# A nanobody at the edge of a YbjN domain

The starting design is a 116-residue nanobody that sits against a strand and a nearby helix of a YbjN domain-containing protein from Jiangella. Every structure and binding outcome here is a computational prediction, and none comes from an assay.

Target sequence: MSEILAELRRVFDGAVKDPDGYRIAYGYDSTEKNYLVVKRTIIHSFVVGYVPGAKDLAILEVSGEPGEIEAAEPLYVTASTLRSAKKDLQRRYVIRTTDGDKVRFTVLPTVPRLLQAAYVLGVEQRDEAAAFAEYFDTLR

Starting nanobody: QLQLVESGGGLVQAGGSMRLSCAASGSISFPASGWHRQAPGKQRELVAAIAGSTTLYDDSVKGRFTISRDNTKNTVYLQMNSLKVEDTAVYYCARYFLNPPLNVYWGQGTQVTVSS

Predicted starting complex, target first:
Amino acid sequence: MSEILAELRRVFDGAVKDPDGYRIAYGYDSTEKNYLVVKRTIIHSFVVGYVPGAKDLAILEVSGEPGEIEAAEPLYVTASTLRSAKKDLQRRYVIRTTDGDKVRFTVLPTVPRLLQAAYVLGVEQRDEAAAFAEYFDTLR
Amino acid sequence: QLQLVESGGGLVQAGGSMRLSCAASGSISFPASGWHRQAPGKQRELVAAIAGSTTLYDDSVKGRFTISRDNTKNTVYLQMNSLKVEDTAVYYCARYFLNPPLNVYWGQGTQVTVSS
């Protein structure tokens, strides 16, 4: 497990209720805003926790630098609150809940260097990305 | 309003040198800055980044390229030595804002063409 994934695991365990049953993967979503003289890319980072064999996820937005990563309140998804789980045309994972929440993210086997350029070390998660892809198919 | 002004690109012979500059207008201080490049048909890739005293380089440019900055001019530089034809790309200045969520501000890009 890479050093960054180990830190993300620790942050997840501190923020999520009953964390032992979850596997995790790193996910991100990026959007662009175009201004006349500058372009802005906004990147949201997530620890995506899921329980193999169950329709239970905990999705945790994270931010900050290695060693100082902070977490937002988790979004919990259960069998009773899951409305849909789909991949969009750009192969992003999209989960919608019965409460009207929507979360969207990409999980790649190698975290793009753009996300790591300023303050996040490289992350190799080939096994975690494959396991999440298999799990996601069980939600559909 | 924030503007990123890139300069220093152009045509250069293989083995030559070139220095790129990126000045940010306004009073905004960026904790980290970098350079990315995009060759035709390829994805944009990180070339070099600097945060505080820490630098990061892509393996393909280590020993040939040097990132530096002048905080009094709010300017980041990329010194490119021993240029190769494969360094031909549009080079983009990037400024990183570390407060969540991560924000990357991009310049418009400057073409670097290395001829043999």

Numbering runs sequentially along each chain, without an antibody scheme. The binder's Leu102 and Val104 in CDR3, with framework Trp106, make backbone hydrogen bonds to target Ile43, Thr41 and Lys39 respectively, like neighbouring strands in a sheet. Binder Ala32, Leu46, Ala49 and Tyr96 rest on the target helix spanning Arg113 to Ala118. Each step mutates the best design so far, the incumbent, and is judged against it.

## CDR3 along the target strand

With A32V/V104E/Y105Q, predicted affinity for the target falls sharply. In the incumbent, Ala32 touches target Ala118, Val104 meets target Leu114, and Tyr105 lies against target Val38 and Arg40. The variant cannot be placed reliably. A charged glutamate beside a leucine is a plausible culprit, though the three mutations cannot be separated.

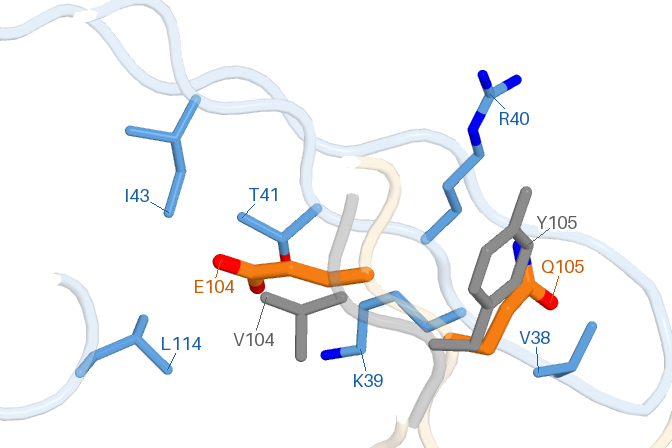
V104E/Y105Q overlaid on the earlier pose near target Val38, Arg40 and Leu114, with old side chains gray, new ones orange and target residues blue. Dashes in these pictures mark polar contacts in a single prediction; the discussion ignores those that don't recur across predictions.

The L102Y/N103W variant's computed affinity appears far lower than the incumbent's. Binder Leu102 had nestled against target Ile43 and Tyr119, while Asn103 hydrogen-bonded to target Arg40. No dependable pose emerges, perhaps because two bulky rings disturb the strand pairing.

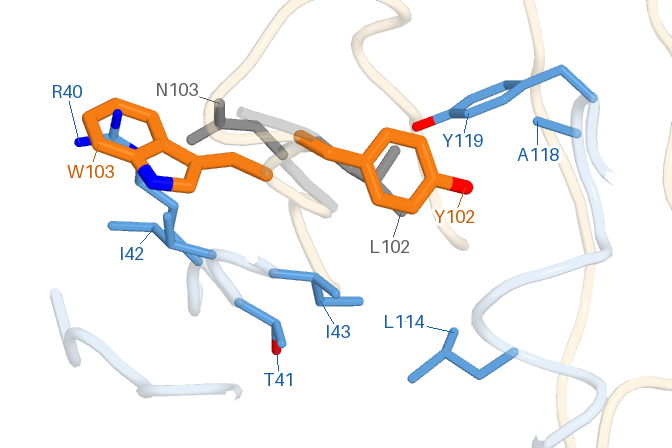
L102Y/N103W overlaid on the earlier pose, beside target Arg40, Ile43 and Tyr119.

The L56I/L102W/N103Y variant probably binds worse, according to the prediction. Binder Leu56 only grazed target Gln116 and Ala117, so suspicion again falls on the aromatic pair in CDR3. With the pose uncertain, that remains an inference.

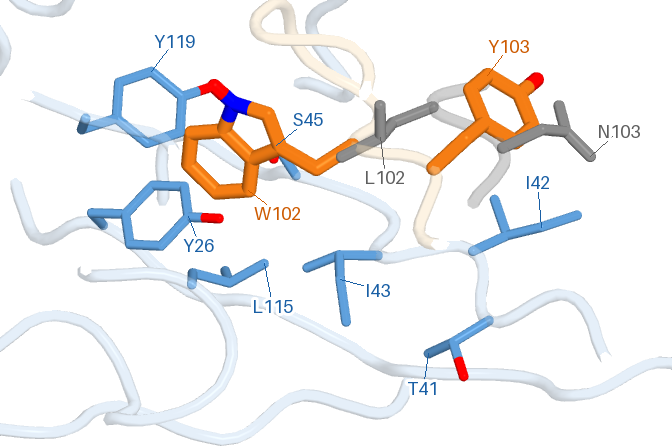
L102W/N103Y with target Thr41, Ile42, Ile43 and Tyr119.

With P31I/Y105W in place, the binder is predicted to outperform the incumbent by a wide margin. Binder Pro31 had no steady partner, whereas Ile31 reaches target Glu65. Trp105 keeps the tyrosine's contacts with target Val38 and Arg40, and its larger ring also meets target Tyr35. Elsewhere, binder Leu98 gains target Gly64, while binder Gln3, Leu4 and Pro100 lose contacts. Wider coverage of the target's loops may explain the gain, but neither mutation can claim it alone. Both carry forward in the new incumbent.

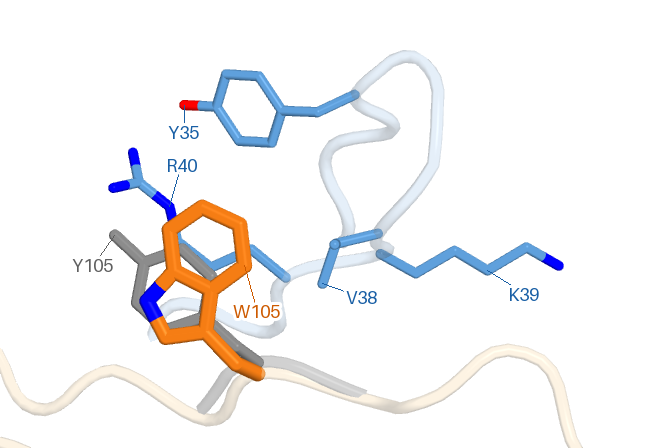
Y105W among target Tyr35, Val38, Lys39 and Arg40.

The prediction classes P100Y/L102T/N103V as strongly affinity-lowering. Binder Pro100 only brushed target Ser63, but Leu102 and Asn103 engaged target Ile43 and Arg40. Threonine offers less hydrophobic surface than leucine, and valine's side chain cannot hydrogen-bond. Either could help explain why the variant finds no convincing pose.

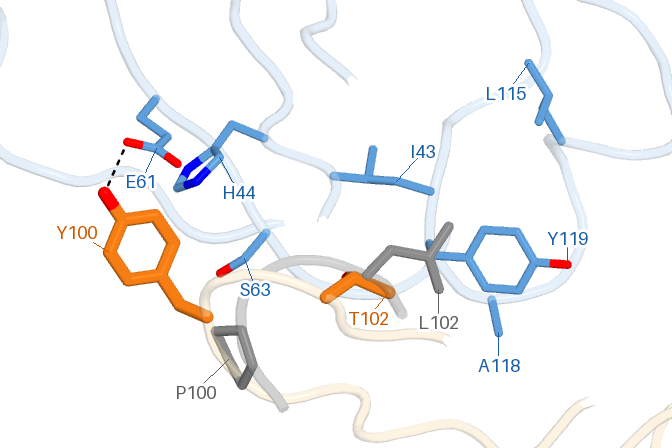
P100Y/L102T near target Ile43, His44 and Ser63.

## The helix face and the flanking loops

With A49G/W105L, modelled affinity drops steeply. Binder Ala49 sat against target Ala117, while glycine merely skims target Leu114. Leu105 holds none of the tryptophan's contacts with target Tyr35, Val38 and Arg40. Both mutations remove packing surface, and a new contact between binder Leu56 and target Ala117 apparently cannot compensate.

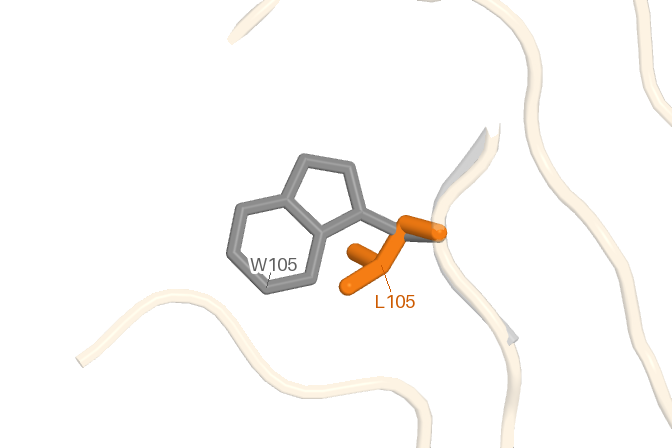
W105L with the old binder overlaid on the new pose, and no target residue near enough to draw.

Compared with the incumbent, A32Y/L98S seems to have much lower predicted affinity. Binder Ala32 touched target Ala118; tyrosine keeps that contact, adds target Ala117 and Val120, and hydrogen-bonds to the Ala117 backbone. Ser98 trades leucine's contact with target Gly64 for a hydrogen bond to Glu65. These added contacts do not explain the result, although binder Val104 loses its packing against target Thr41, which may signal a shift along the strand.

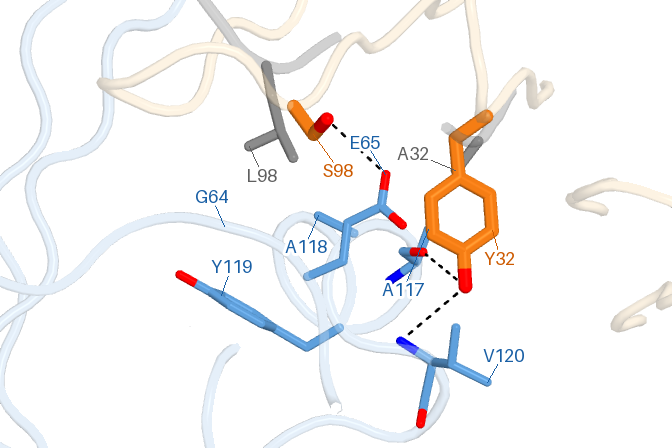
A32Y/L98S with target Gly64, Glu65, Ala117 and Val120.

L56I/Y96N is expected to bind far worse. Ile56 gives up leucine's contact with target Gln116. Binder Tyr96 had spread across target Leu114, Ala117 and Ala118, whereas asparagine offers a hydrogen bond to the Ala117 backbone. That is probably a poor exchange for a ring covering a hydrophobic patch.

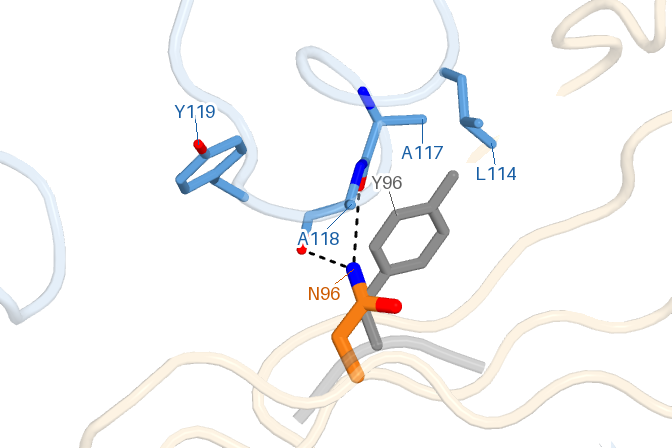
Y96N facing target Leu114, Ala117 and Ala118.

Carrying A32I/L56W, the binder falls far short of the incumbent in the prediction. Ile32 loses alanine's hold on target Ala118 and scarcely reaches Ala117, while binder position 56 switches from target Gln116 to Arg113. Binder Ile31, Leu46 and Thr54 also lose their partners, suggesting that the added bulk shifts the nanobody on the helix.

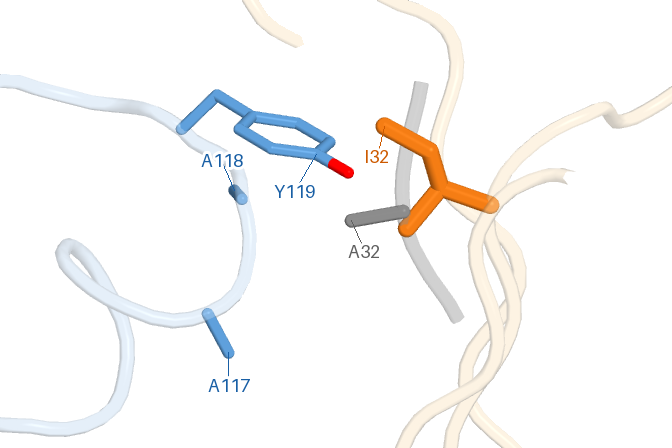
A32I beside target Ala117, Ala118 and Tyr119.

Variant A49L/T54H is computed to be affinity-lowering. Binder Ala49 and Thr54 touched target Ala117 and Val120 respectively, and neither replacement keeps a steady contact. The larger side chains may simply fit this surface less well.

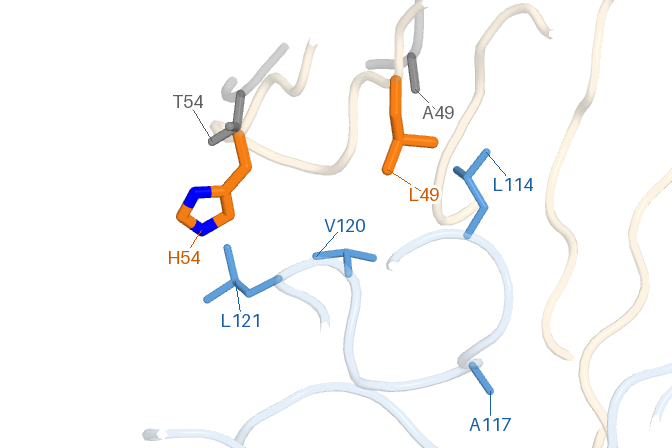
A49L/T54H with target Leu114, Ala117 and Val120.

With I31K/Y96W, predicted affinity falls a long way. Lysine might look like a natural partner for target Glu65, yet it makes no lasting contact where isoleucine did. Trp96 retains target Ala117 and Ala118 but loses Leu114, and binder Val104 also stops packing against target Leu114 and Thr41. Uncovering that leucine could be part of the cost.

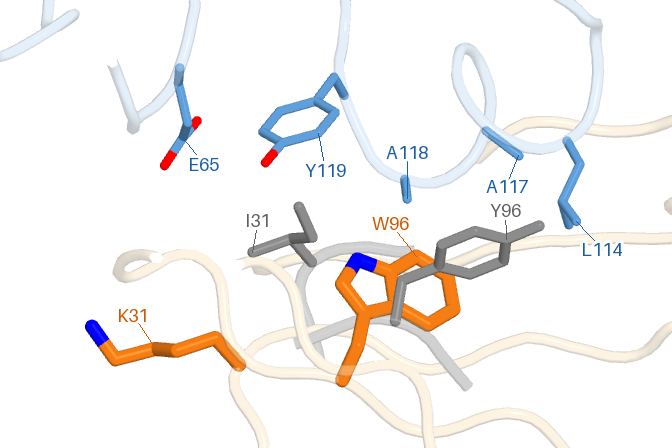
I31K/Y96W with target Glu65, Leu114, Ala117 and Ala118.

## The paired strand, CDR1 and CDR2

The modelled affinity of Y57W/L102I looks far lower than the incumbent's. Binder Tyr57 hardly reached target Arg113, and Trp57 now hydrogen-bonds to it through the binder backbone. Ile102 preserves leucine's backbone bond and packing with target Ile43 and adds target Ala118 and Tyr119. Binder Thr54 loses target Val120, but the contacts offer no clear reason for so large a decline.

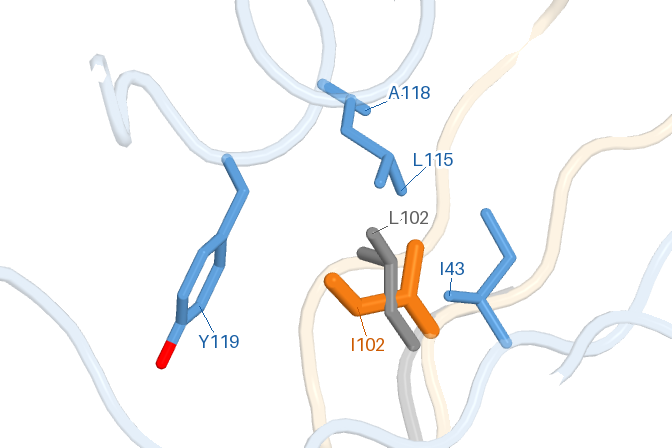
L102I among target Ile43, Leu115, Ala118 and Tyr119.

The L56M/L102I/N103V variant probably binds much worse, going by the computation. The original residues contacted target Gln116, Ile43 and Arg40 respectively, and their replacements yield no trustworthy pose. Isoleucine and valine generally suit strands, but that tendency seems insufficient here, where valine also removes the amide that bonded to target Arg40.

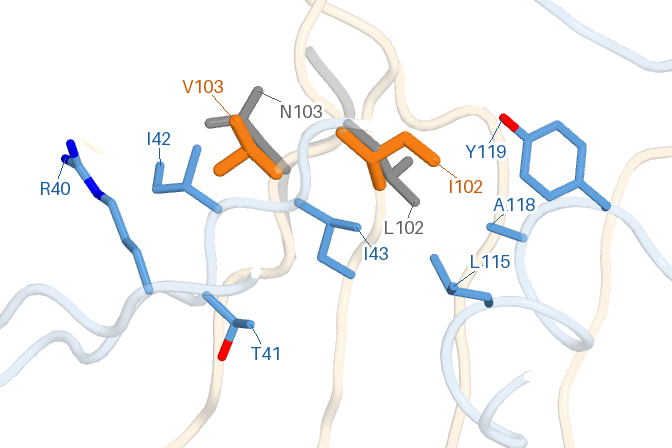
L102I/N103V along target Arg40, Thr41, Ile42 and Ile43.

With A32M/L102Y in place, the binder is predicted to trail the incumbent badly. Binder Ala32 and Leu102 had rested on target Ala118 and Ile43, and the variant has no well-defined placement. Both side chains grow, so crowding is a reasonable guess.

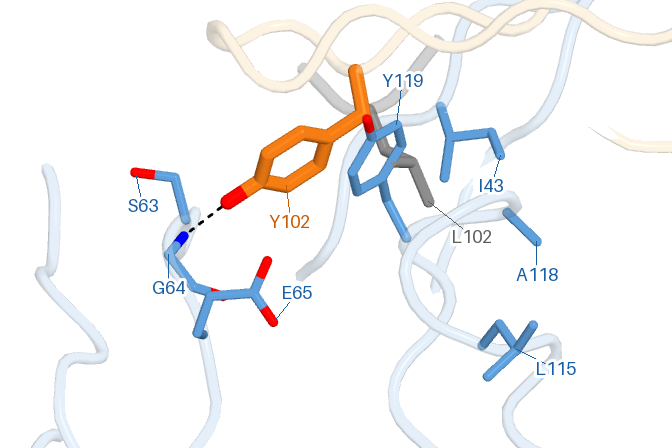
L102Y near target Ile43, Ala118 and Tyr119.

Variant T54K/N99G/W105Y is predicted to be affinity-enhancing and becomes the incumbent. Lys54 touches target Val120 as threonine did, and neither asparagine nor glycine at binder position 99 has a steady partner. Tyr105 keeps target Val38 and Arg40 but gives up Tyr35. The contacts do not account for the gain. Glycine might ease the CDR3 turn, though no variant tests it alone.

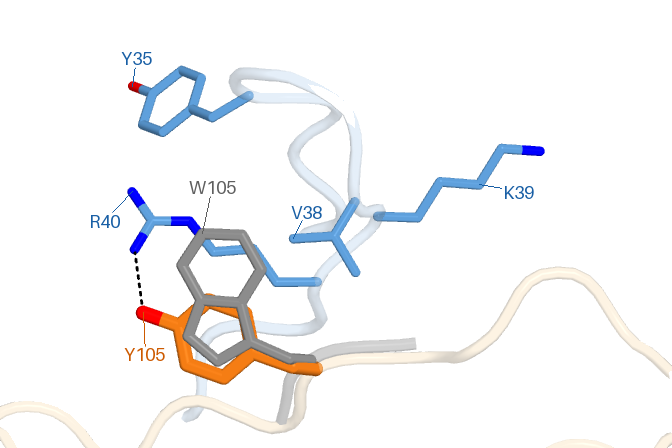
W105Y with target Tyr35, Val38, Lys39 and Arg40.

## The whole interface

That last variant is the best overall, with predicted binding far better than the start's. Because position 105 returns to tyrosine, its net mutations are P31I/T54K/N99G.

Final nanobody: QLQLVESGGGLVQAGGSMRLSCAASGSISFIASGWHRQAPGKQRELVAAIAGSKTLYDDSVKGRFTISRDNTKNTVYLQMNSLKVEDTAVYYCARYFLGPPLNVYWGQGTQVTVSS

Its confidently modelled interface retains the strand pairing. It also includes a salt bridge from binder Asp58 to target Arg113 and a hydrogen bond from binder Tyr96 to the backbone of target Leu114.

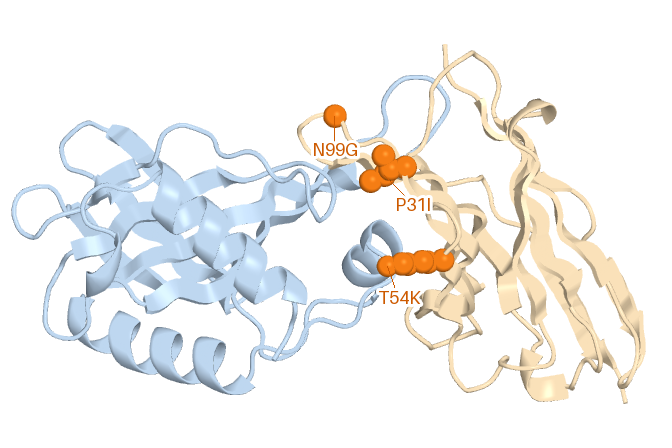
The final complex, with the target pale blue, the binder pale orange and the P31I/T54K/N99G changes as orange spheres.

## What this target wants

The predictions favor a binder that pairs its backbone with target Lys39, Thr41 and Ile43, using Leu102, Val104 and Trp106, with Asn103 hydrogen-bonding to target Arg40. Binder position 105 appears to want an aromatic ring over target Val38 and Arg40, and both tyrosine and tryptophan feature in improved designs.

Against the helix, they favor small alanines at binder positions 32 and 49, with Tyr96 covering target Leu114, Ala117 and Ala118. Around the rim, the preferred combination has Ile31 against target Glu65, Lys54 against target Val120, and glycine at binder position 99.

Since the mutations come in groups, the cautions are inferences too. The predictions argue against enlarging binder Ala32, replacing Ala49 or Tyr96, putting a charge at 104, removing the ring at 105, or disturbing Leu102 and Asn103, even with a swap as mild as leucine to isoleucine.